The target is an ArnR1-like winged helix-turn-helix domain-containing protein from Methanosarcina, possibly a single domain of it.

Target sequence: MLPTKRYALIYFESVDSYKDYFESTVGEELVLKRRSRTDIAVDILRVAMNGAKKTHIVYEVNLNFNIAQKYLEMLKEKELIRHENGVFITTDKGKVFQEMAKELKL

Starting binder, an 86-residue miniprotein: PESYRVRIVMIPDEDEDEDEDEDEDEGRYTVDAELSGEELRVFLELGPRLSRRKFRRLMRKALRWARGGGRKAMSLFLDFLRIAFQ

The predicted pose of the binder on its target:
Amino acid sequence: MLPTKRYALIYFESVDSYKDYFESTVGEELVLKRRSRTDIAVDILRVAMNGAKKTHIVYEVNLNFNIAQKYLEMLKEKELIRHENGVFITTDKGKVFQEMAKELKL
Amino acid sequence: PESYRVRIVMIPDEDEDEDEDEDEDEGRYTVDAELSGEELRVFLELGPRLSRRKFRRLMRKALRWARGGGRKAMSLFLDFLRIAFQ
Repeated sequence: MLPTKRYALIYFESVDSYKDYFESTVGEELVLKRRSRTDIAVDILRVAMNGAKKTHIVYEVNLNFNIAQKYLEMLKEKELIRHENGVFITTDKGKVFQEMAKELKL
Repeated sequence: PESYRVRIVMIPDEDEDEDEDEDEDEGRYTVDAELSGEELRVFLELGPRLSRRKFRRLMRKALRWARGGGRKAMSLFLDFLRIAFQ
């Protein structure tokens, strides 16, 4: 009963080609007109820090109901938010996610 | 379905060492985790979208939250990549 394991040794190497590609391909105007998925997730987690009902999240984050439901289901599945008695509350993992999102923007 | 034992070796950037206020003890470190094929694929495809500095800093935050648990840290790190870049 030995588990089958495979080793992968991964070297991380920084490459700036991603930034150059993004700036030359997508265009600044397109980026400015759309909130990122990370921004929306962070906003939901911010609103839910002390508990929030779905309707409050929809209003405060300026989302339609179907989009908000999709994000809430995804955030709950990833354990970034929990749902108790109709109230959504950001978890400790969700708080760390917010910190990571701040770091990404720097 | 196969799983992969992954070891990620974080090598400090010389510029980062000076900037980070980190003492000498933050040098090289490793993260060990068992990943599914899907998780490894996410890591290899999306991880390089981060600069080396951001990769190291984000992983450090995940490790601190996970109290050094490699699997737990990788789970959070991969979920972040999926949300940010998928």

The site was mostly helical, with the target's Met74, Val96, Phe97, Met100, Ala101 and Leu104 lying among its charged Arg37, Lys78, Lys93, Glu99 and Glu103. The binder faced it mainly with helices 2 and 3. All structures and binding outcomes here were computed, and none was measured. Each design was made from, and compared with, the best so far, called the template. Substituted positions always belong to the binder.

## Design 1: positions 8 and 83

With phenylalanine in place of Ile8 and valine in place of Ile83, predicted affinity declined from the starting template. Ile83, on helix 3, had packed against the target's Arg37, Met74, Lys78 and Phe97. The shorter valine lost Arg37, including a backbone hydrogen bond. Phe8, on strand 1, reached the target's Phe12, Val15 and Tyr18, and the pose shifted, so either substitution could have been responsible.

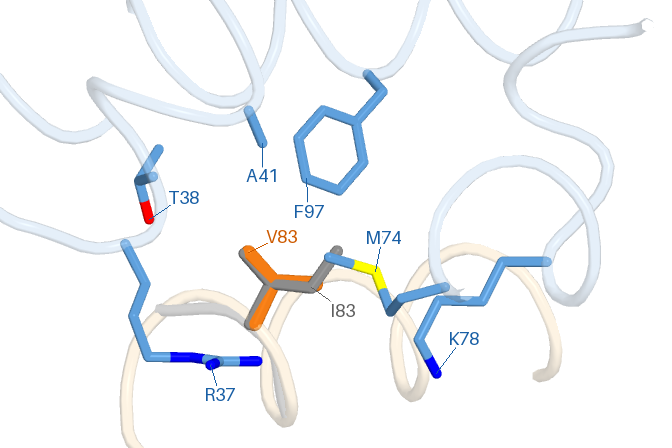
Valine (orange) in place of Ile83 (gray), with target residues in blue, including Arg37, Met74, Lys78 and Phe97. Dashes in these pictures mark polar contacts in a single prediction; the description keeps to bonds found in a majority of the models.

## Design 2: positions 7 and 54

Isoleucine in place of Arg7 and methionine in place of Lys54 diminished modelled affinity. Lys54, on helix 2, had hydrogen-bonded to the backbone of the target's Leu104 and Leu106. Methionine packed against Glu103 and Leu104 but has no amino group to donate such bonds, a plausible cost. The pose also moved, with Ile7 on strand 1 meeting the target's Leu9 and Ile10.

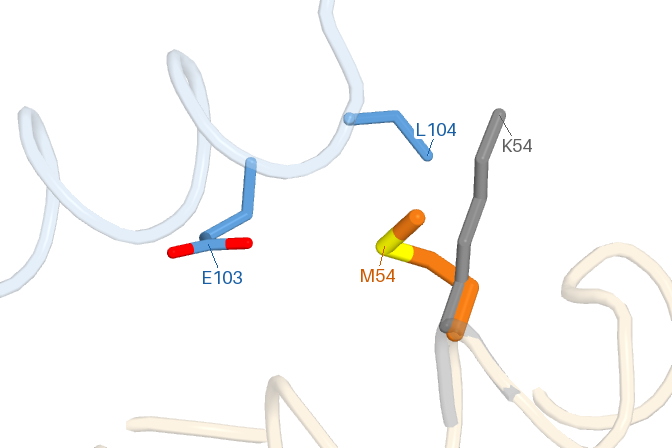
Methionine in place of Lys54, beside the target's Glu103 and Leu104.

## Design 3: positions 28 and 82

For glutamate in place of both Arg28 and Arg82, the model expected binding to rise. Arg82, on helix 3, had held its positive charge near the target's Lys78, and glutamate turned that repulsion into a salt bridge. This seemed the likelier cause, since loop position 28 made no lasting contact either way, though the two were not separated. This design became the template.

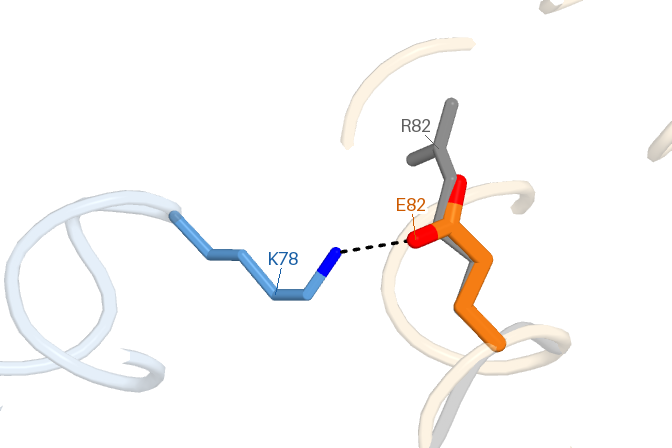
Glutamate in place of Arg82, beside the target's Lys78.

## Design 4: positions 41, 58 and 77

When leucine in place of Arg41, lysine in place of Leu58 and tyrosine in place of Phe77 were introduced, the predicted complex was far weaker, with no reliable pose. Leu58, on helix 2, had rested against the target's Met100 and Glu103, and a charge may have suited the methionine poorly. Arg41 and Phe77 had little or no target contact, but their replacement could have disturbed the fold.

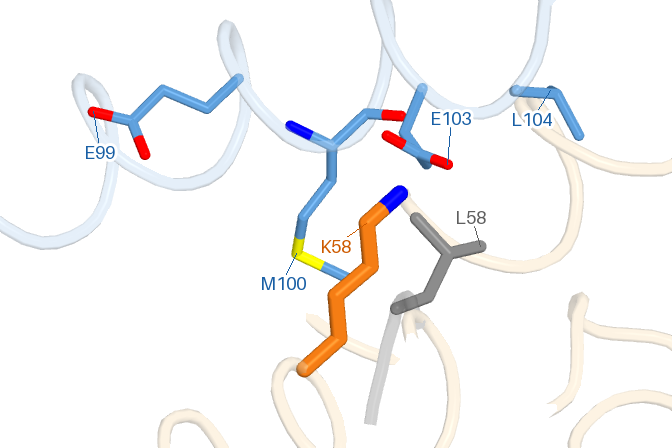
Lysine in place of Leu58, laid onto the template's pose near the target's Met100 and Glu103.

## Design 5: positions 34, 47 and 86

With valine in place of Glu34, serine in place of Gly47 and methionine in place of Gln86, predicted affinity hardly departed from the template's. Position 34 stayed clear of the target, and Ser47 only grazed its Phe12. In a shifted pose, the terminal residue 86 lost a backbone hydrogen bond to the target's Arg37, at no apparent net cost. The template stayed.

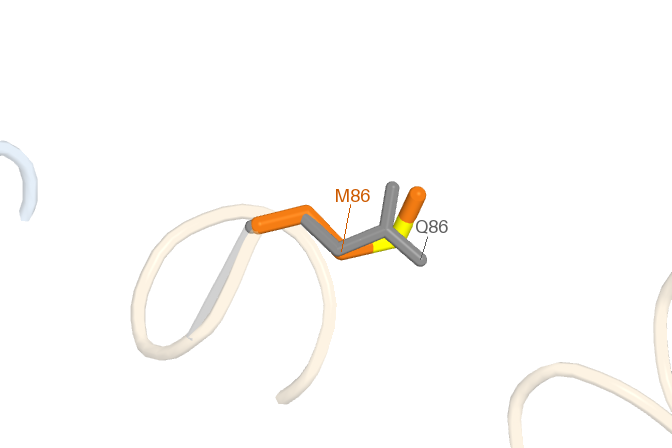
Methionine in place of Gln86, with no target residue near enough to draw.

## Design 6: positions 9, 50 and 52

Isoleucine in place of Val9, lysine in place of Leu50 and methionine in place of Arg52 greatly diminished computed affinity. The backbone pairing of strand residue 9 slid from the target's Leu9 to Ile10 and Phe12, while residue 52 exchanged Tyr7 for Phe12. Lys50 brushed the target's Leu104, as leucine had. These contacts did not clearly explain so large a loss.

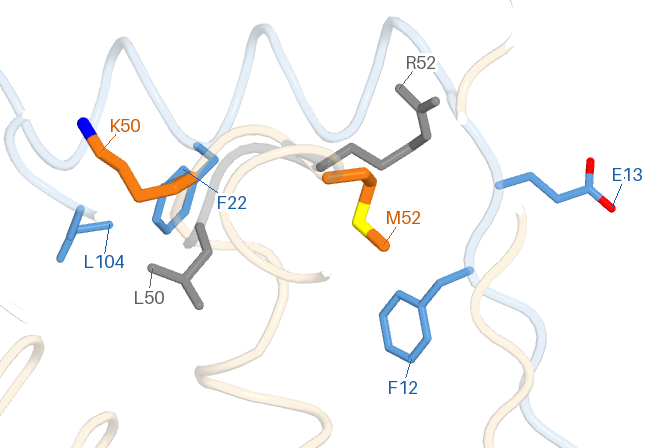
Methionine in place of Arg52 and lysine in place of Leu50, with the target's Phe12, Glu13, Phe22 and Leu104.

## Design 7: positions 8, 75 and 79

For valine in place of Ile8, asparagine in place of Ser75 and methionine in place of Asp79, the model expected binding to fall sharply. Asp79, on helix 3, had formed salt bridges with the target's Lys78 and Lys93. Methionine packed against both, and against Leu80, but could not balance their charge. That was the probable cost, as positions 8 and 75 remained marginal.

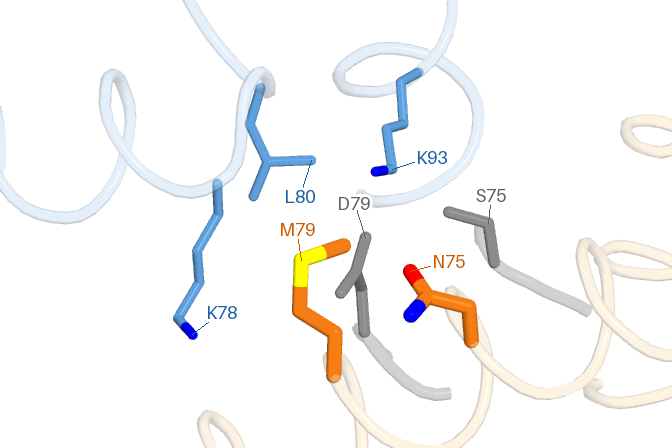
Methionine in place of Asp79 and asparagine in place of Ser75, near the target's Lys78, Leu80 and Lys93.

## Design 8: positions 50, 79 and 86

When arginine in place of Leu50, serine in place of Asp79 and arginine in place of Gln86 were introduced, the modelled complex was much weaker and could not be placed with confidence. Serine again removed the charge facing the target's lysines, while Arg86 added a positive charge where glutamine had met the target's Arg37. Both fitted an electrostatic explanation, although Arg50 may also have contributed.

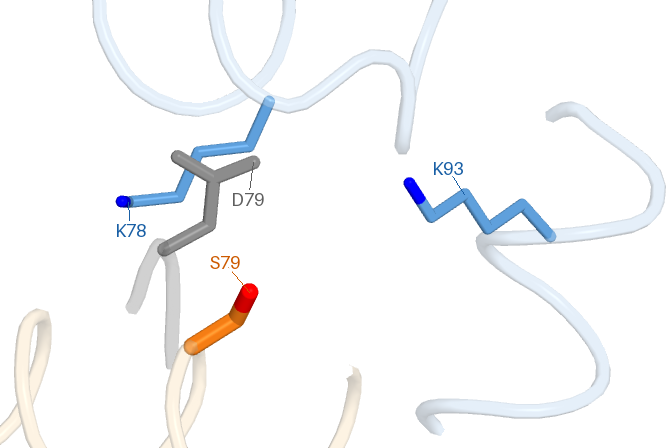
Serine in place of Asp79, with the target's Lys78 and Lys93.

## Design 9: positions 3 and 86

With threonine in place of Ser3 and methionine in place of Gln86, predicted affinity stayed about level, and the template was kept. As the pose shifted, strand residue 3 traded a glancing contact with the target's Ser14 for one with Arg6. Met86 again lacked the backbone hydrogen bond to Arg37, suggesting that this bond mattered little.

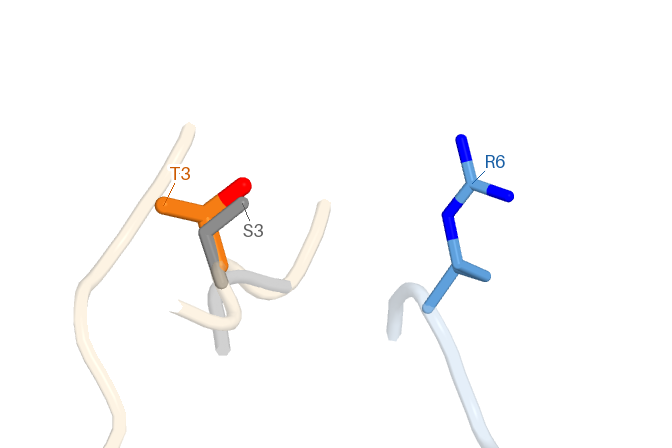
Threonine in place of Ser3, near the target's Arg6.

## Design 10: positions 3, 11 and 75

Threonine in place of Ser3, glutamate in place of Ile11 and aspartate in place of Ser75 improved modelled affinity. Residues 3 and 11 lost contact with the target's Ser14 and Leu9 respectively, and in the shifted pose the binder's Leu76 gained packing against Phe97. Asp75, on helix 3, only skimmed the target's Lys93, though longer-range attraction may have helped. No single cause was isolated, and all three substitutions entered the template.

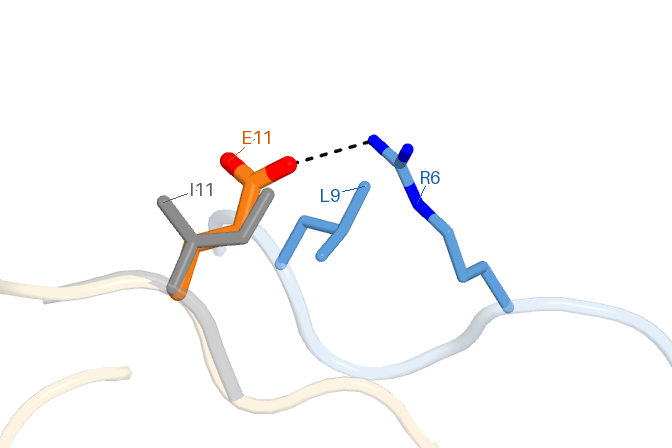
Glutamate in place of Ile11, with the target's Arg6 and Leu9.

## Design 11: positions 61, 80 and 86

For asparagine in place of Lys61, isoleucine in place of Phe80 and tryptophan in place of Gln86, the model expected binding to fall steeply. Phe80, on helix 3, had spanned the target's Phe97, Met100, Ala101 and Leu104. The smaller isoleucine reached only Phe97 and Met100, probably underfilling this hydrophobic patch. Asn61 hydrogen-bonded to the target's Glu103 and Trp86 packed against Arg37, Lys70, Tyr71 and Met74, but the pose moved and the binder's Lys54 lost its bond to Leu106.

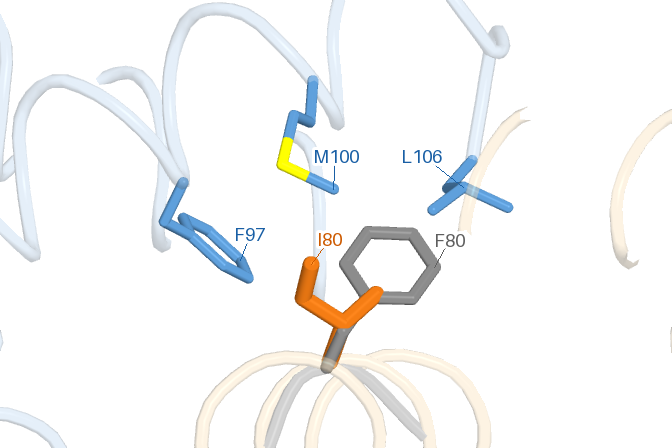
Isoleucine in place of Phe80, with the target's Phe97, Met100 and Leu106.

## Design 12: positions 44, 54 and 58

When methionine in place of Leu44, threonine in place of Lys54 and alanine in place of Leu58 were introduced, the predicted complex was far weaker. Thr54 hydrogen-bonded to the backbone of the target's Glu103 instead of Leu104 and Leu106, and Ala58 kept Met100 but lost Glu103. Shortening both helix 2 side chains plausibly loosened the fit, despite new packing of Met44 against the target's Phe12 and Phe22.

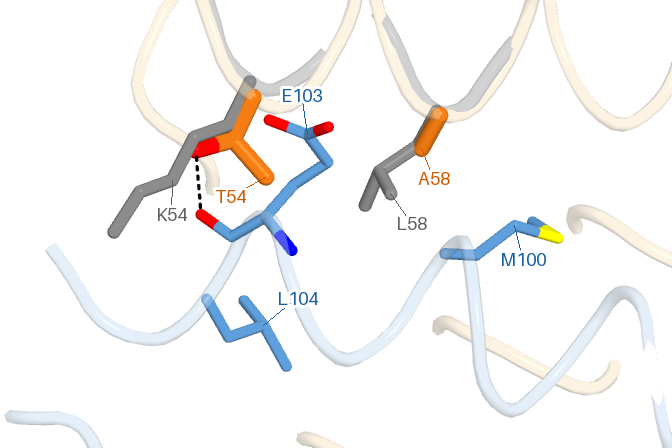
Threonine in place of Lys54 and alanine in place of Leu58, facing the target's Met100, Glu103 and Leu104.

## Design 13: positions 48, 54 and 80

With leucine in place of Pro48, asparagine in place of Lys54 and tyrosine in place of Phe80, computed affinity declined markedly. Asn54 touched the target's Leu104 without making lysine's backbone hydrogen bonds. Tyr80 kept the ring's packing partners, but its hydroxyl may have been unwelcome in such nonpolar surroundings. Leu48 merely grazed the target's Phe12, and the shifted pose parted the binder's Leu76 from Phe97.

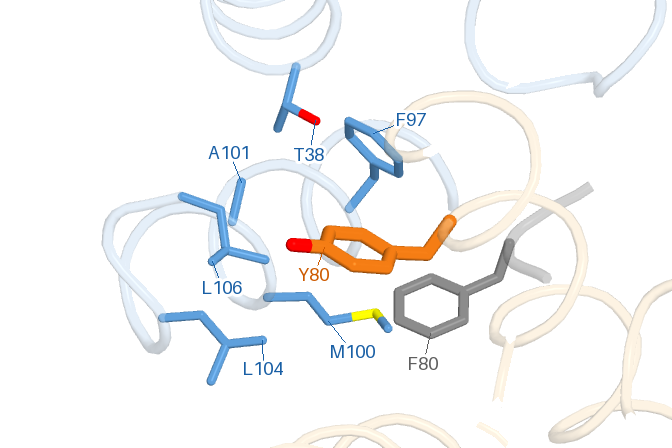
Tyrosine in place of Phe80, among the target's Phe97, Met100, Ala101 and Leu104.

## Design 14: positions 2, 47 and 55

Proline in place of Glu2, serine in place of Gly47 and lysine in place of Phe55 severely diminished predicted affinity, leaving no dependable pose. None had been in steady contact with the target, so the interface offered no explanation. Ser47 had been tolerated in design 5, and a charge replacing Phe55 on helix 2 might have upset the binder's own packing.

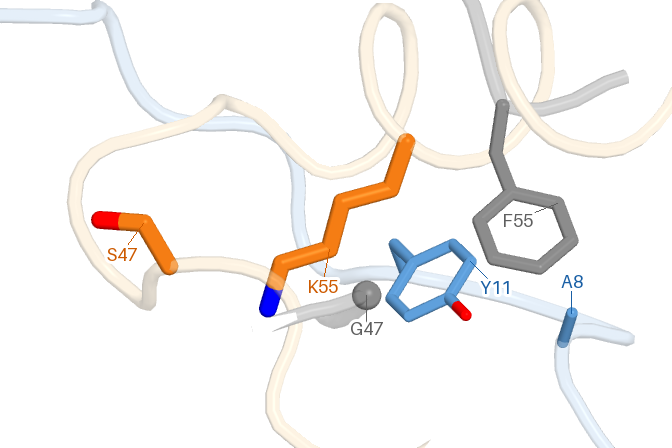
Lysine in place of Phe55 and serine in place of Gly47, laid onto the template's pose near the target's Ala8 and Tyr11.

## Design 15: positions 50, 85 and 86

For arginine in place of both Leu50 and Phe85, with glutamate in place of Gln86, the model expected binding to drop heavily. No convincing pose emerged. Leu50 and Phe85 had lightly touched the target's Leu104, and Gln86 its Arg37. Every design placing a positive charge at loop position 50 had now fared poorly, hinting at a need for hydrophobicity there, though other substitutions always came along.

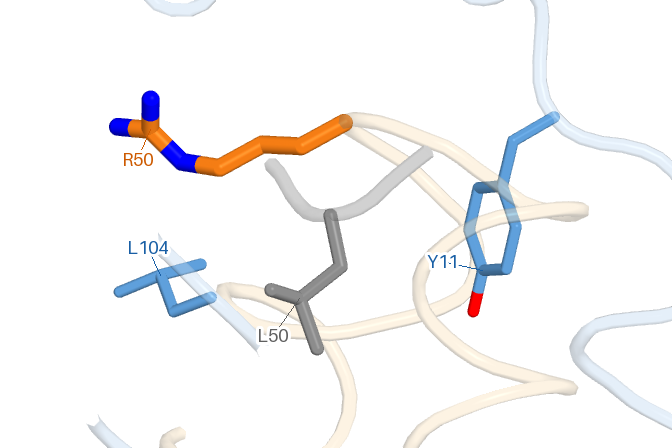
Arginine in place of Leu50, laid onto the template's pose near the target's Tyr11 and Leu104.

## Design 16: positions 55, 69 and 86

When methionine in place of Phe55, glutamate in place of Gly69 and methionine in place of Gln86 were introduced, the modelled complex was tighter. The pose shifted, but residues 55 and 69 still made no steady contact and residue 86 still only brushed the target's Arg37. The contacts left the gain unexplained. This design became the template.

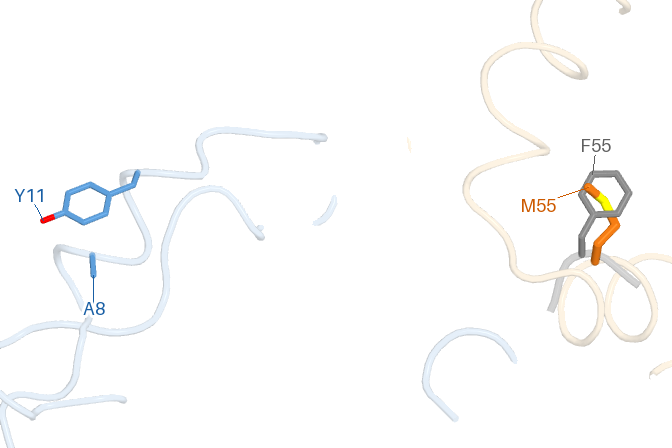
Methionine in place of Phe55, with the target's Ala8 and Tyr11.

## Design 17: positions 2 and 42

With proline in place of Glu2 and threonine in place of Val42, predicted affinity was essentially unchanged, and the template stayed. The pose moved, but neither position engaged the target. Tolerance of Pro2 here pointed, indirectly, to Lys55 as the trouble in design 14.

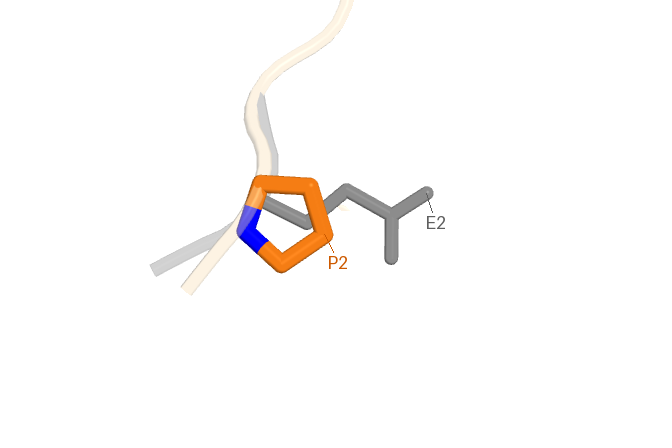
Proline in place of Glu2, with no target residue near enough to draw.

## What the target wants

Design 16 was the best overall, with a confidently modelled interface and far better predicted binding than the start. It carried Thr3, Glu11, Glu28, Met55, Glu69, Asp75, Glu82 and Met86.

Final sequence: PETYRVRIVMEPDEDEDEDEDEDEDEGEYTVDAELSGEELRVFLELGPRLSRRKMRRLMRKALRWARGEGRKAMDLFLDFLEIAFM

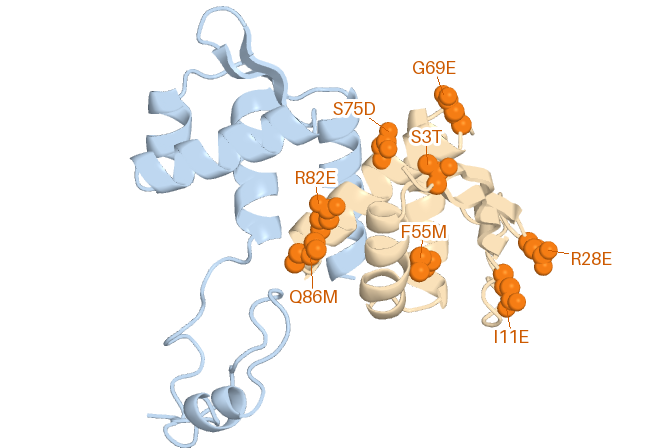
The final complex, with the target pale blue, the binder pale orange and side chains differing from the start as orange spheres.

Since substitutions came in groups, the preferences at single positions remain inferences. The predictions favored a hydrophobic center on the binder: Phe80 against the target's Phe97, Met100, Ala101 and Leu104, flanked by Leu58 on Met100 and Ile83 on Met74 and Phe97. Trp65 and Leu76, never varied, covered the target's Lys93 and Val96.

Around that center they favored complementary charge. On helix 3, Asp79 and Glu82 answered the target's Lys78, with Asp79 also bridging to Lys93. On helix 2, Lys54 reached the backbone of the target's Leu104 and Leu106, Arg57 paired with Glu103, and Lys61 lay along Glu99, Met100 and Glu103.

The predictions argued against shrinking the central side chains or making them polar, neutralizing Asp79, replacing Lys54, and placing positive charge at binder positions 50, 55 or 82. Extra packing at the edges did not rescue designs that gave up these central contacts.